Target, a Fur family transcriptional regulator from Bacteroidales: MDMDAYLDILKQREIRPTAIRLLILKAMMRFERAFSLLDLENELDTVDKSTASRTINLFLDHHLIHCIDDGSGSLKYSVCGNDCNCSVSELHAHFYCLK

Starting binder, a nanobody (VHH): QVQLQESGGGLVQAGGSLRLSCAASGNDPRFLAEGWYRQAPGKERELVASINLGGVTNYADSVKGRFTISRDNAKNTVYLQMNSLKPEDTAVYYCAAIPVSSFPFLRLEETDADYWGQGTQVTVSS

In silico complex, binder last:
Amino acid sequence: MDMDAYLDILKQREIRPTAIRLLILKAMMRFERAFSLLDLENELDTVDKSTASRTINLFLDHHLIHCIDDGSGSLKYSVCGNDCNCSVSELHAHFYCLK
Amino acid sequence: QVQLQESGGGLVQAGGSLRLSCAASGNDPRFLAEGWYRQAPGKERELVASINLGGVTNYADSVKGRFTISRDNAKNTVYLQMNSLKPEDTAVYYCAAIPVSSFPFLRLEETDADYWGQGTQVTVSS
């Protein structure tokens, strides 16, 4: 159940699964709220910054995650469908993720 | 095909505790979200607690601090620990789930569940 579900999510978004991509997605799903690149790096001891950043961009491009601007001055992200407290236009984020 | 089966309901005095279980069986039960609904006589069914694939939980305001949802992935079972029970908690409790194929509809709060149990009665006496 655990890794098989993450693998199916990657496949649905047409992202070729790799061990690193599965680990990053699993870490992203553990956040209760939007997360920053720094939050993700801190959750993942063994994944370097450039790999995490490239994976964020890949997941953005394939509509697995989306950007949130919460006014904090740093970019935040969330797995699509996981935002319950987003004060930014939820309609735009929802539409983008469904595409 | 997936089947959900609740257990653990019954009669309990106010202030008491119960633990509900929801066992999933069938062909490869993989869920984005699982949770518990309840329906009291004459009222609409309401979401009580949910847990998603990443382990993030949510609760109705009326049960926060008293109820705890948890999941045992090895047993394909979700639990609802209900403490400090009140007569207002009396209802039929239903287990429900969203399959992985419904991504990105991750949240029971915003999406109808596809799989439902048959329900278990919880009765809290004064």

The site combines helical target residues, including Asp4, Ala5, Tyr6, Asp8, Ile9, Gln12, Arg13 and Met29, with Val79 on a strand and Phe31, Glu32, Leu64, Cys80 and Gly81 in loops. Numbering runs sequentially along each chain, with no antibody scheme.

Every structure and outcome here comes from computer prediction, and none from an assay. Each trial mutates the parent sequence, meaning the best binder so far, and is compared with it.

## Trial 1: positions 53, 54 and 107

Problem: In CDR2, Leu53 packs against target Ala5, Tyr6 and Met29 and makes a backbone hydrogen bond with Tyr6, while Gly54 grazes Tyr6, Met29 and Arg30. In CDR3, Arg107 rests on target Asn82 and Cys84. True or false: L53D+G54R+R107P weakens predicted binding.

Solution: True, it becomes much weaker, and the parent stays. The variant cannot be placed reliably. Putting a charge on Leu53's largely hydrophobic patch is a plausible cost, but any of the mutations could be responsible.

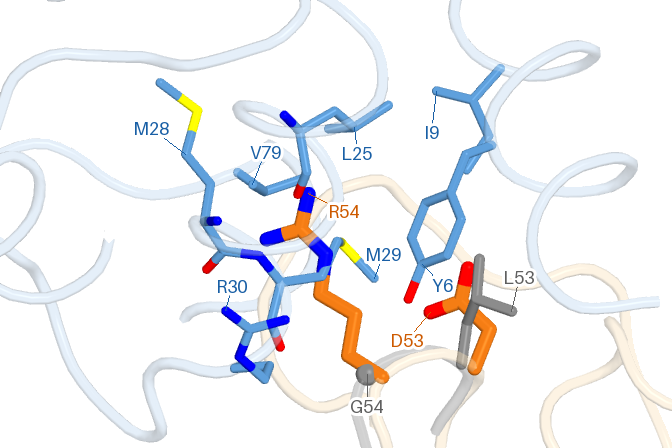
L53D+G54R, laid onto the parent's pose near target Tyr6, Met29 and Arg30, with old side chains gray, new ones orange and target residues blue. Each close-up shows one of several predicted models, with close polar atoms joined by dashes; the text goes by what most predictions agree on, which may be fewer bonds.

## Trial 2: position 56

Problem: Val56 in CDR2 lies against target Glu32. True or false: relative to the parent sequence, V56I is expected to favor binding.

Solution: False, it is expected to disfavor binding and is dropped. No dependable pose emerges. Isoleucine adds just one carbon, so space may be tight here.

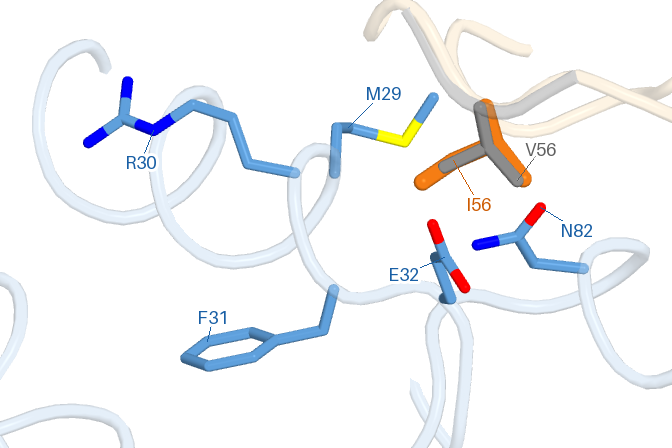
V56I, laid onto the parent's pose near target Phe31 and Glu32.

## Trial 3: positions 101 and 107

Problem: In CDR3, Ser101 brushes target Gln12, and Arg107 contacts target Asn82 and Cys84. Is S101G+R107Y predicted to bind better or worse than the parent?

Solution: Worse, so the parent stands. The binding mode becomes uncertain. Glycine may loosen the loop, and tyrosine lacks arginine's charge and flexibility, but their effects cannot be separated.

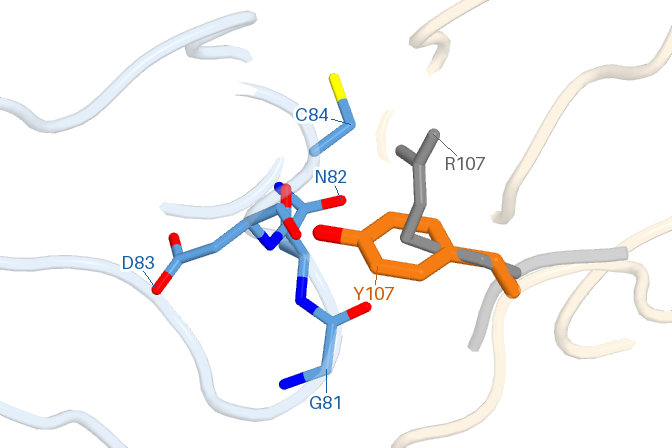
R107Y, laid onto the parent's pose near target Asn82 and Cys84.

## Trial 4: positions 104 and 105

Problem: In CDR3, Pro104 sits against target Cys80 and Leu98, and Phe105 also touches Leu98. Is P104L+F105R a predicted upgrade?

Solution: No, a downgrade, and it is set aside. With no trustworthy pose, we can only infer that the loop misses proline's rigidity, the hydrophobic ring beside it, or both.

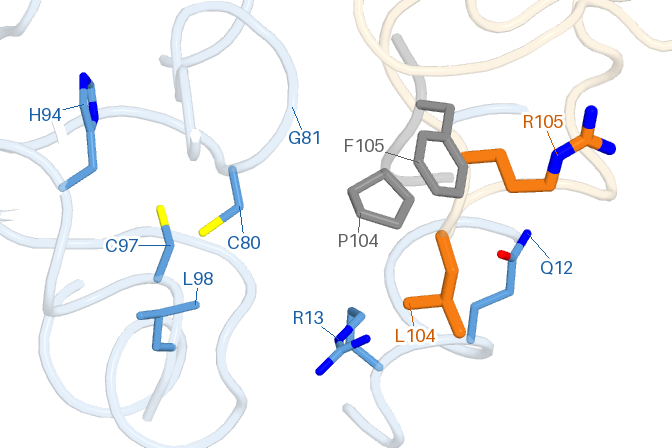
P104L+F105R, with target Cys80, Gly81 and Leu98.

## Trial 5: positions 52 and 106

Problem: Asn52 in CDR2 only just reaches target Asn82, while Leu106 in CDR3 packs against target Met29, Gly81 and Asn82. Would N52R+L106R be worth keeping for predicted binding?

Solution: Yes, predicted binding improves, and this becomes the parent sequence. Arg52 hydrogen bonds to target Asn82 and to the backbone of Met29 and Phe31, whereas Arg106 finds no stable partner. Binder Leu53 loses its hydrogen bond to Tyr6, and Pro104 its contact with Leu98. Arginine's long reach and multiple donors at 52 may outweigh these losses, although neither mutation is tested alone.

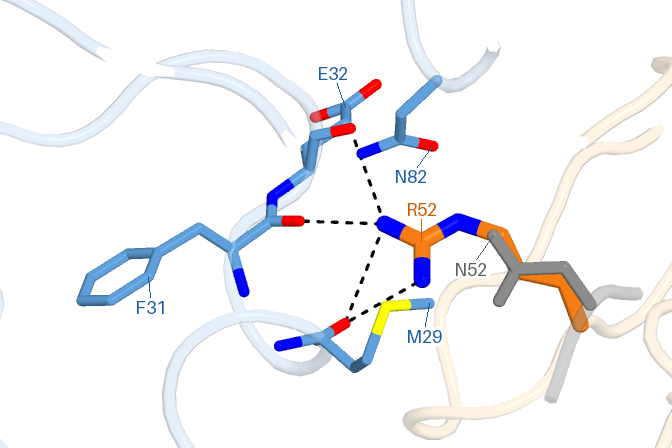
N52R, with target Met29, Phe31, Glu32 and Asn82.

## Trial 6: positions 54 and 107

Problem: Gly54 lightly touches target Tyr6, Met29 and Arg30. Arg107 now hydrogen bonds to the backbone of target Asn82 and Asp83 and leans on Cys84. Consider G54D+R107L. Does it raise, lower or preserve predicted binding?

Solution: It lowers it sharply and is discarded. The model finds no convincing pose. Leucine's side chain cannot donate hydrogen bonds, and aspartate adds bulk and charge where glycine has neither, so either could be the cause.

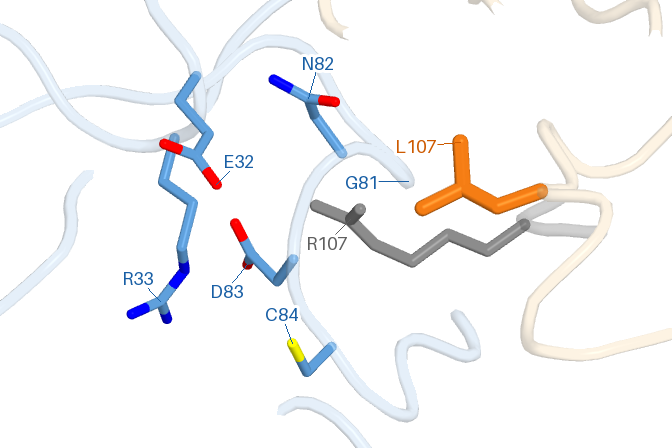
R107L, laid onto the parent's pose near target Asn82, Asp83 and Cys84.

## Trial 7: position 105

Problem: Phe105 now lies against target Gly81 and Asn82 and shares a backbone-to-backbone hydrogen bond with Cys80. True or false: F105S makes the nanobody a weaker binder in the model.

Solution: True, far weaker, and the parent is retained. The variant's placement is unreliable. Serine could make the same backbone bond, so the likelier loss is hydrophobic bulk that supports packing or loop shape.

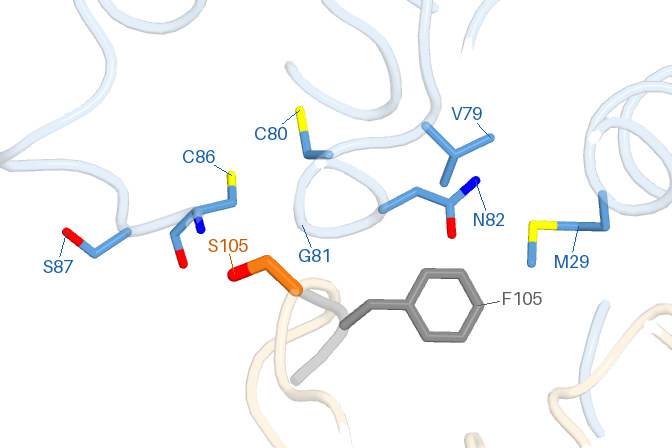
F105S, laid onto the parent's pose near target Cys80, Gly81 and Asn82.

## Trial 8: position 112

Problem: Asp112 in CDR3 has no lasting contact with the target. True or false: D112T would favor predicted binding.

Solution: True, and it is carried forward. Thr112 has no steady contact either. Elsewhere, binder Leu32 gains packing against target Ile9, and Arg106 settles against Gly81 and hydrogen bonds to the Cys80 backbone. Arg52 gives up its bonds to the Met29 and Phe31 backbone. The benefit seems indirect, perhaps through a change in CDR3 shape or the removal of a negative charge.

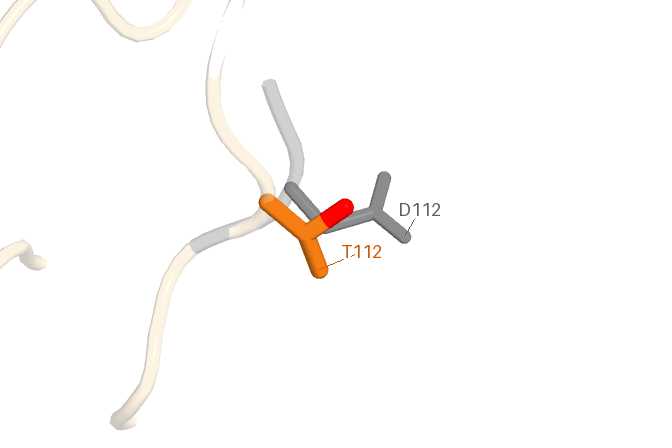
D112T, with no target residue close enough to be drawn.

## Trial 9: positions 28, 105 and 111

Problem: Asp28 in CDR1 sits near the like charge of target Asp4. In CDR3, Phe105 now contacts target Asn85 and Cys86, and Thr111 hydrogen bonds to Asn85. Is D28N+F105I+T111K expected to bind better or worse than the parent?

Solution: Better, and all three mutations enter the parent sequence. Asn28 just skims Asp4, while Ile105 and Lys111 have no consistent partners. New hydrogen bonds involving backbone atoms link binder Gly54 to target Tyr6, Phe103 to Gln12, and Arg106 to Val79. Arg106 loses its bond to Asn82, and both it and Arg107 leave Gly81. Relief of the repulsion with Asp4 may help, but no mutation can take sole credit.

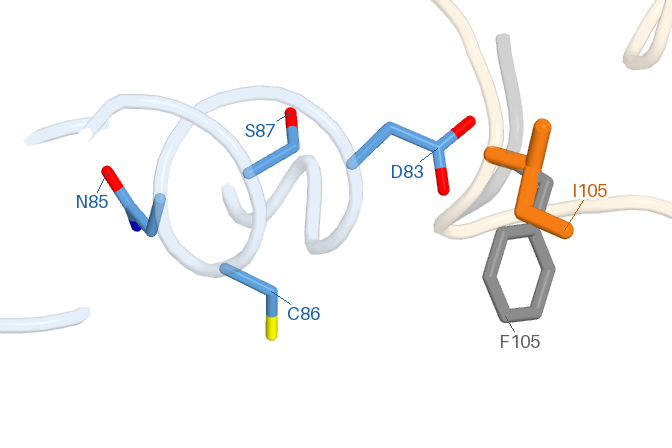
F105I, with target Asn85 and Cys86.

## Trial 10: positions 30 and 103

Problem: Arg30 in CDR1 packs against target Asp4 and Ala5 and forms a salt bridge with Asp8. Phe103 in CDR3 nestles among target Ile9, Gln12, Arg13, Leu64 and Val79, with a backbone hydrogen bond to Gln12. Is R30H+F103W an upgrade in the model?

Solution: No, a large downgrade, and it is not kept. His30 retains the packing but loses the salt bridge. Trp103 keeps only Ile9, Leu64 and Val79, and binder Arg106 loses its bond to Val79. Gains elsewhere, including hydrogen bonds from binder Arg52 to Asn82 and Val100 to Gln12, do not compensate. Histidine is probably too short and weakly charged, and tryptophan may be too large.

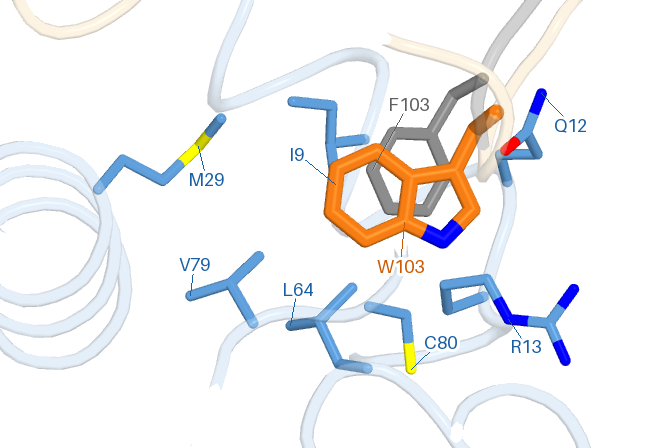
F103W, with target Ile9, Gln12, Arg13, Leu64 and Val79.

## Trial 11: position 103

Problem: Phe103 occupies the pocket formed by target Ile9, Gln12, Arg13, Leu64 and Val79. Would F103V be worth adopting for predicted binding?

Solution: No, predicted binding declines steeply, so Phe103 stays. The complex has no well-defined pose. Valine is hydrophobic but probably too short to fill the space the ring occupies.

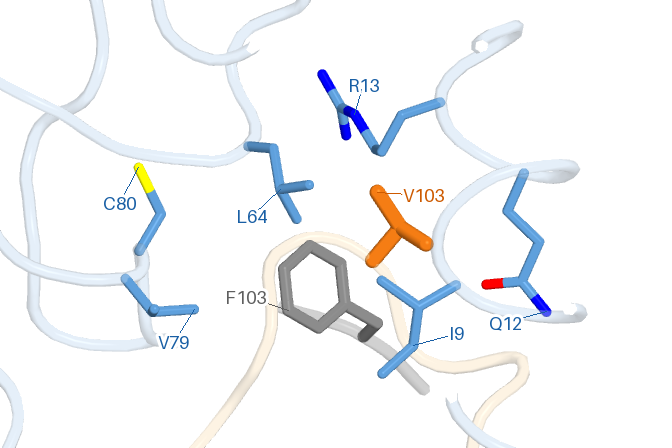
F103V, with target Ile9, Arg13, Leu64 and Val79.

## Trial 12: positions 53 and 104

Problem: Leu53 covers target Ala5, Tyr6 and Met29, and Pro104 rests on target Cys80. Does L53E+P104H raise, lower or preserve computed binding?

Solution: It lowers it greatly, and the parent is unchanged. No reliable pose is found. As in trial 1, an acid may be poorly suited to this hydrophobic patch, though losing proline could also contribute.

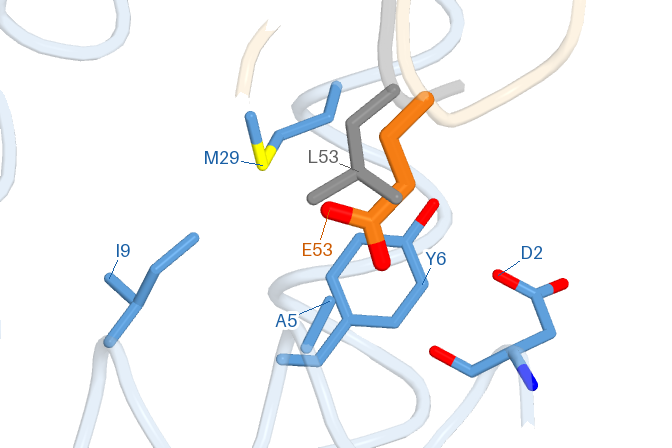
L53E, laid onto the parent's pose near target Ala5, Tyr6 and Met29.

## Trial 13: positions 52 and 109

Problem: Arg52 now only grazes target Phe31 and Glu32, and Glu109 in CDR3 has no regular target partner. True or false: R52K+E109K weakens predicted binding.

Solution: True, by a wide margin, and the pair is dropped. The pose is uncertain. Lysine keeps the charge at 52 without arginine's flat guanidinium group, and reverses the charge at 109. The parent's sparse contacts do not reveal which matters.

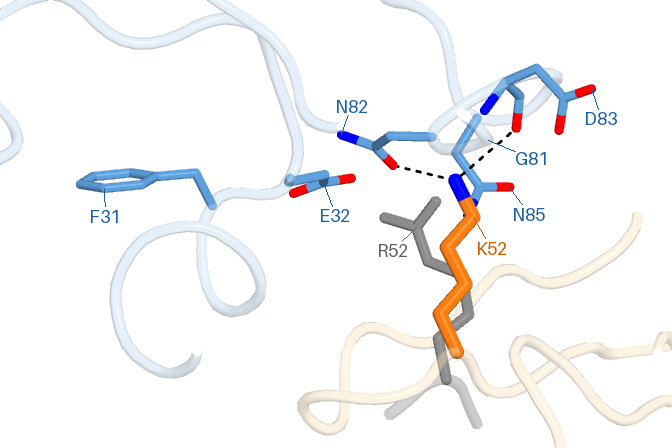
R52K, with target Phe31, Glu32 and Asn82.

## Trial 14: positions 100 and 104

Problem: Val100 in CDR3 packs against target Ala5 and Asp8, and Pro104 against target Cys80. True or false: V100R+P104D is expected to favor binding.

Solution: False, it is expected to strongly disfavor binding, and the parent remains. The model cannot settle on a pose. Although target Asp8 offers an opposite charge, arginine may not fit valine's space, and aspartate replaces a rigid, nonpolar ring.

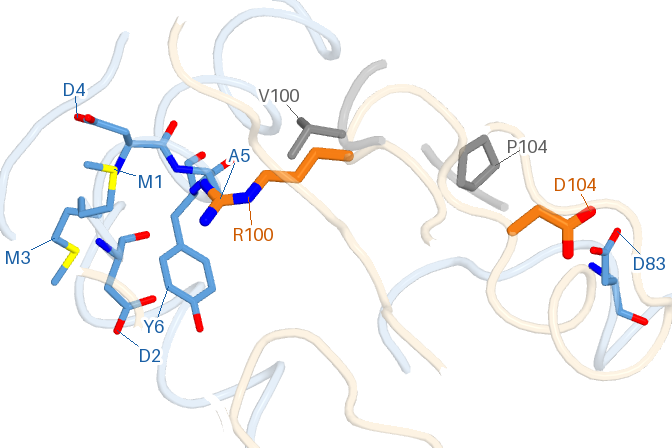
V100R+P104D, laid onto the parent's pose, with target Asp4, Ala5 and Tyr6.

## Trial 15: position 103

Problem: The Phe103 ring contacts target Ile9, Gln12, Arg13, Leu64 and Val79. Is F103Y predicted to bind better or worse than the parent?

Solution: Far worse, so it is not adopted. Tyr103 keeps that packing and hydrogen bonds to the Leu64 backbone, though the backbone bond to Gln12 is no longer seen. Binder Arg106 regains target Gly81. These contacts hardly explain so large a fall. Burying a hydroxyl may be costly in a pocket that seems, given the valine and tryptophan variants, closely matched to phenylalanine.

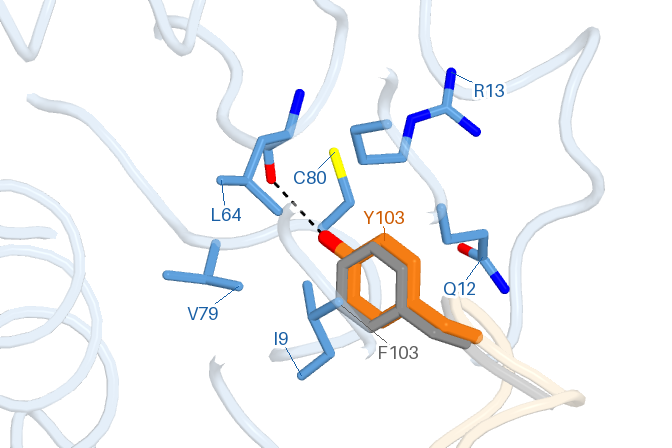
F103Y, with target Ile9, Gln12, Leu64 and Val79.

## Trial 16: position 54

Problem: Gly54 makes a backbone hydrogen bond with target Tyr6. Is G54K a predicted upgrade?

Solution: No, a major downgrade, and glycine stays. No credible pose results. Variants carrying arginine or aspartate here also fare badly, which suggests a need for glycine's small size or backbone freedom, whichever charge is offered.

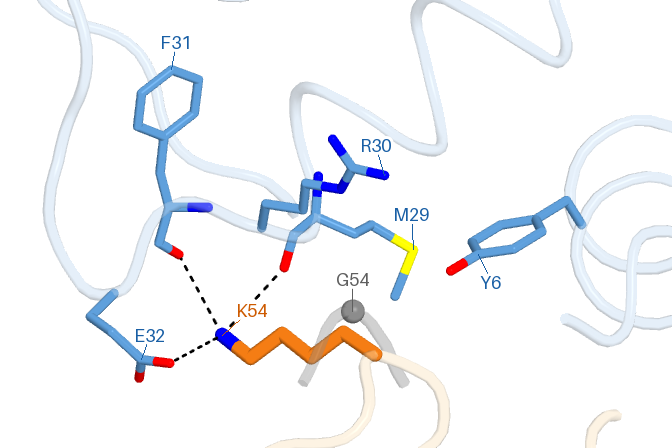
G54K, with target Tyr6, Met29 and Arg30.

## Trial 17: positions 28 and 53

Problem: Asn28 brushes target Asp4, and Leu53 packs against target Ala5, Tyr6 and Met29. Would N28I+L53M be worth keeping for modelled binding?

Solution: No, modelled binding falls heavily, and neither mutation is kept. Ile28 has no persistent contact, while Met53 extends the packing to target Met1 and Ile9. Binder Arg30 gains a salt bridge with target Asp4, but Gly54 loses its bond to Tyr6. The longer methionine may displace CDR2, or isoleucine may unsettle CDR1. More contacts need not mean a better fit.

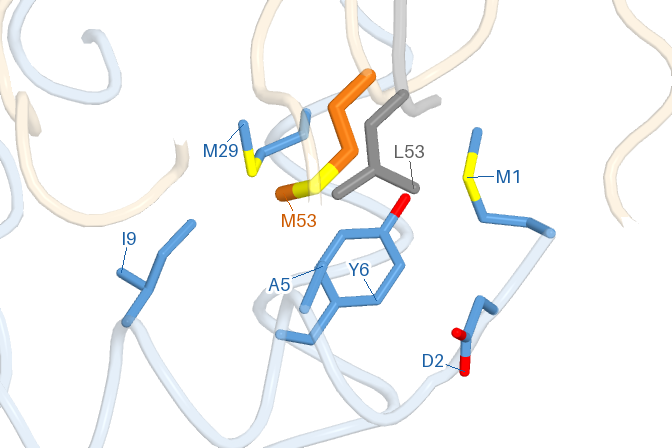
L53M, with target Met1, Ala5, Tyr6, Ile9 and Met29.

## Trial 18: position 109

Problem: Glu109 makes no sustained contact with the target. Does E109R raise, lower or preserve predicted binding?

Solution: It lowers it markedly, so Glu109 stays. Arg109 has no steady partner either, but the pose shifts. Binder Arg52 regains its bonds to the target Met29 and Phe31 backbone, while binder Arg30 leaves Ala5 and Arg106 loses Met29 and its bond to Val79. Glutamate may help organize a CDR3 rich in positive charges, which could also account for trial 13.

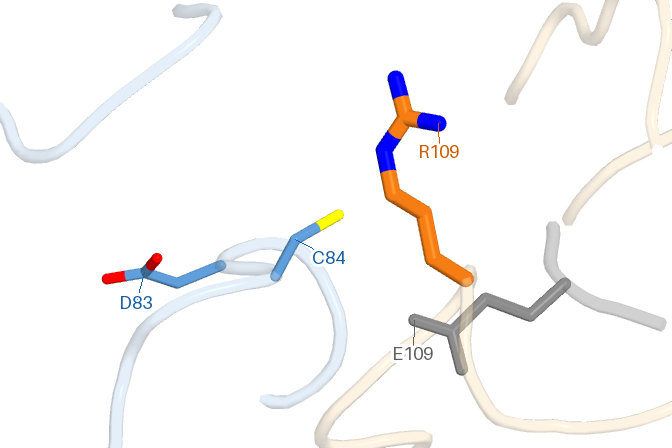
E109R, with target Asp83 and Cys84.

## Trial 19: position 52

Problem: Arg52 lies at the edge of contact with target Phe31 and Glu32. True or false: R52Y makes the nanobody a weaker binder in the model.

Solution: True, much weaker, and the parent is retained. The variant has no dependable pose. Arginine's faint contacts do not explain the size of the loss, though a stiff aromatic ring may fit poorly here.

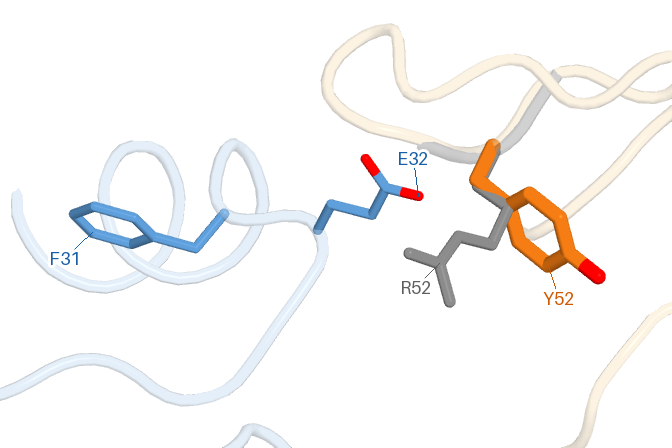
R52Y, laid onto the parent's pose near target Phe31 and Glu32.

## The resulting design

The best design comes from trial 9 and carries D28N+N52R+F105I+L106R+T111K+D112T. It is predicted to bind far better than the starting nanobody, with a confidently modelled interface.

Final sequence: QVQLQESGGGLVQAGGSLRLSCAASGNNPRFLAEGWYRQAPGKERELVASIRLGGVTNYADSVKGRFTISRDNAKNTVYLQMNSLKPEDTAVYYCAAIPVSSFPIRRLEEKTADYWGQGTQVTVSS

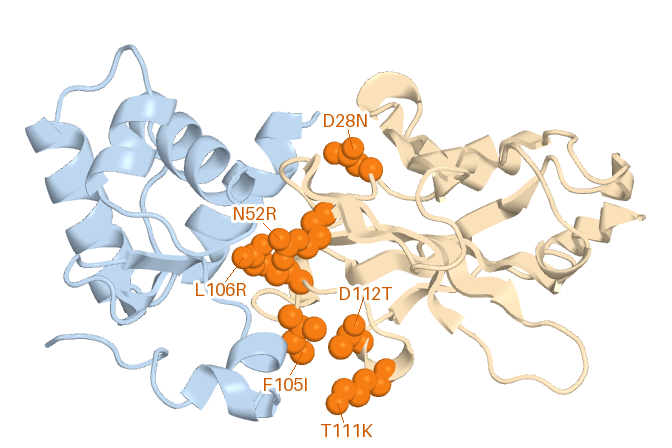
The whole final complex, with the target pale blue, the binder pale orange and side chains that differ from the start as orange spheres.

## What the target wants

The predictions favor close-fitting nonpolar groups on the binder. Phe103 fills the pocket at target Ile9, Gln12, Arg13, Leu64 and Val79, where valine and tyrosine each fare far worse. Leu53 covers target Ala5, Tyr6 and Met29, beside a Gly54 whose backbone bonds to Tyr6. Binder Leu32 on Ile9, Val56 on Glu32, Val100 on Ala5 and Asp8, and Pro104 on Cys80 complete the packing.

Among polar contacts, the favored design pairs binder Arg30 with target Asp8, bonds Ser101 to Gln12, and uses Arg106 to reach the Val79 and Cys80 backbone. It also has neutral residues at 28, near target Asp4, and at 112. Binder Arg52, Glu109 and a hydrophobic residue at 105 appear worth keeping despite little direct contact.

On the binder, the predictions argue against lysine at 54, extra bulk at 56, serine at 105, tyrosine at 52 and a positive charge at 109. Acids at 53 and replacements for Pro104 or Arg107 also look unfavorable, although these are tested only alongside other mutations.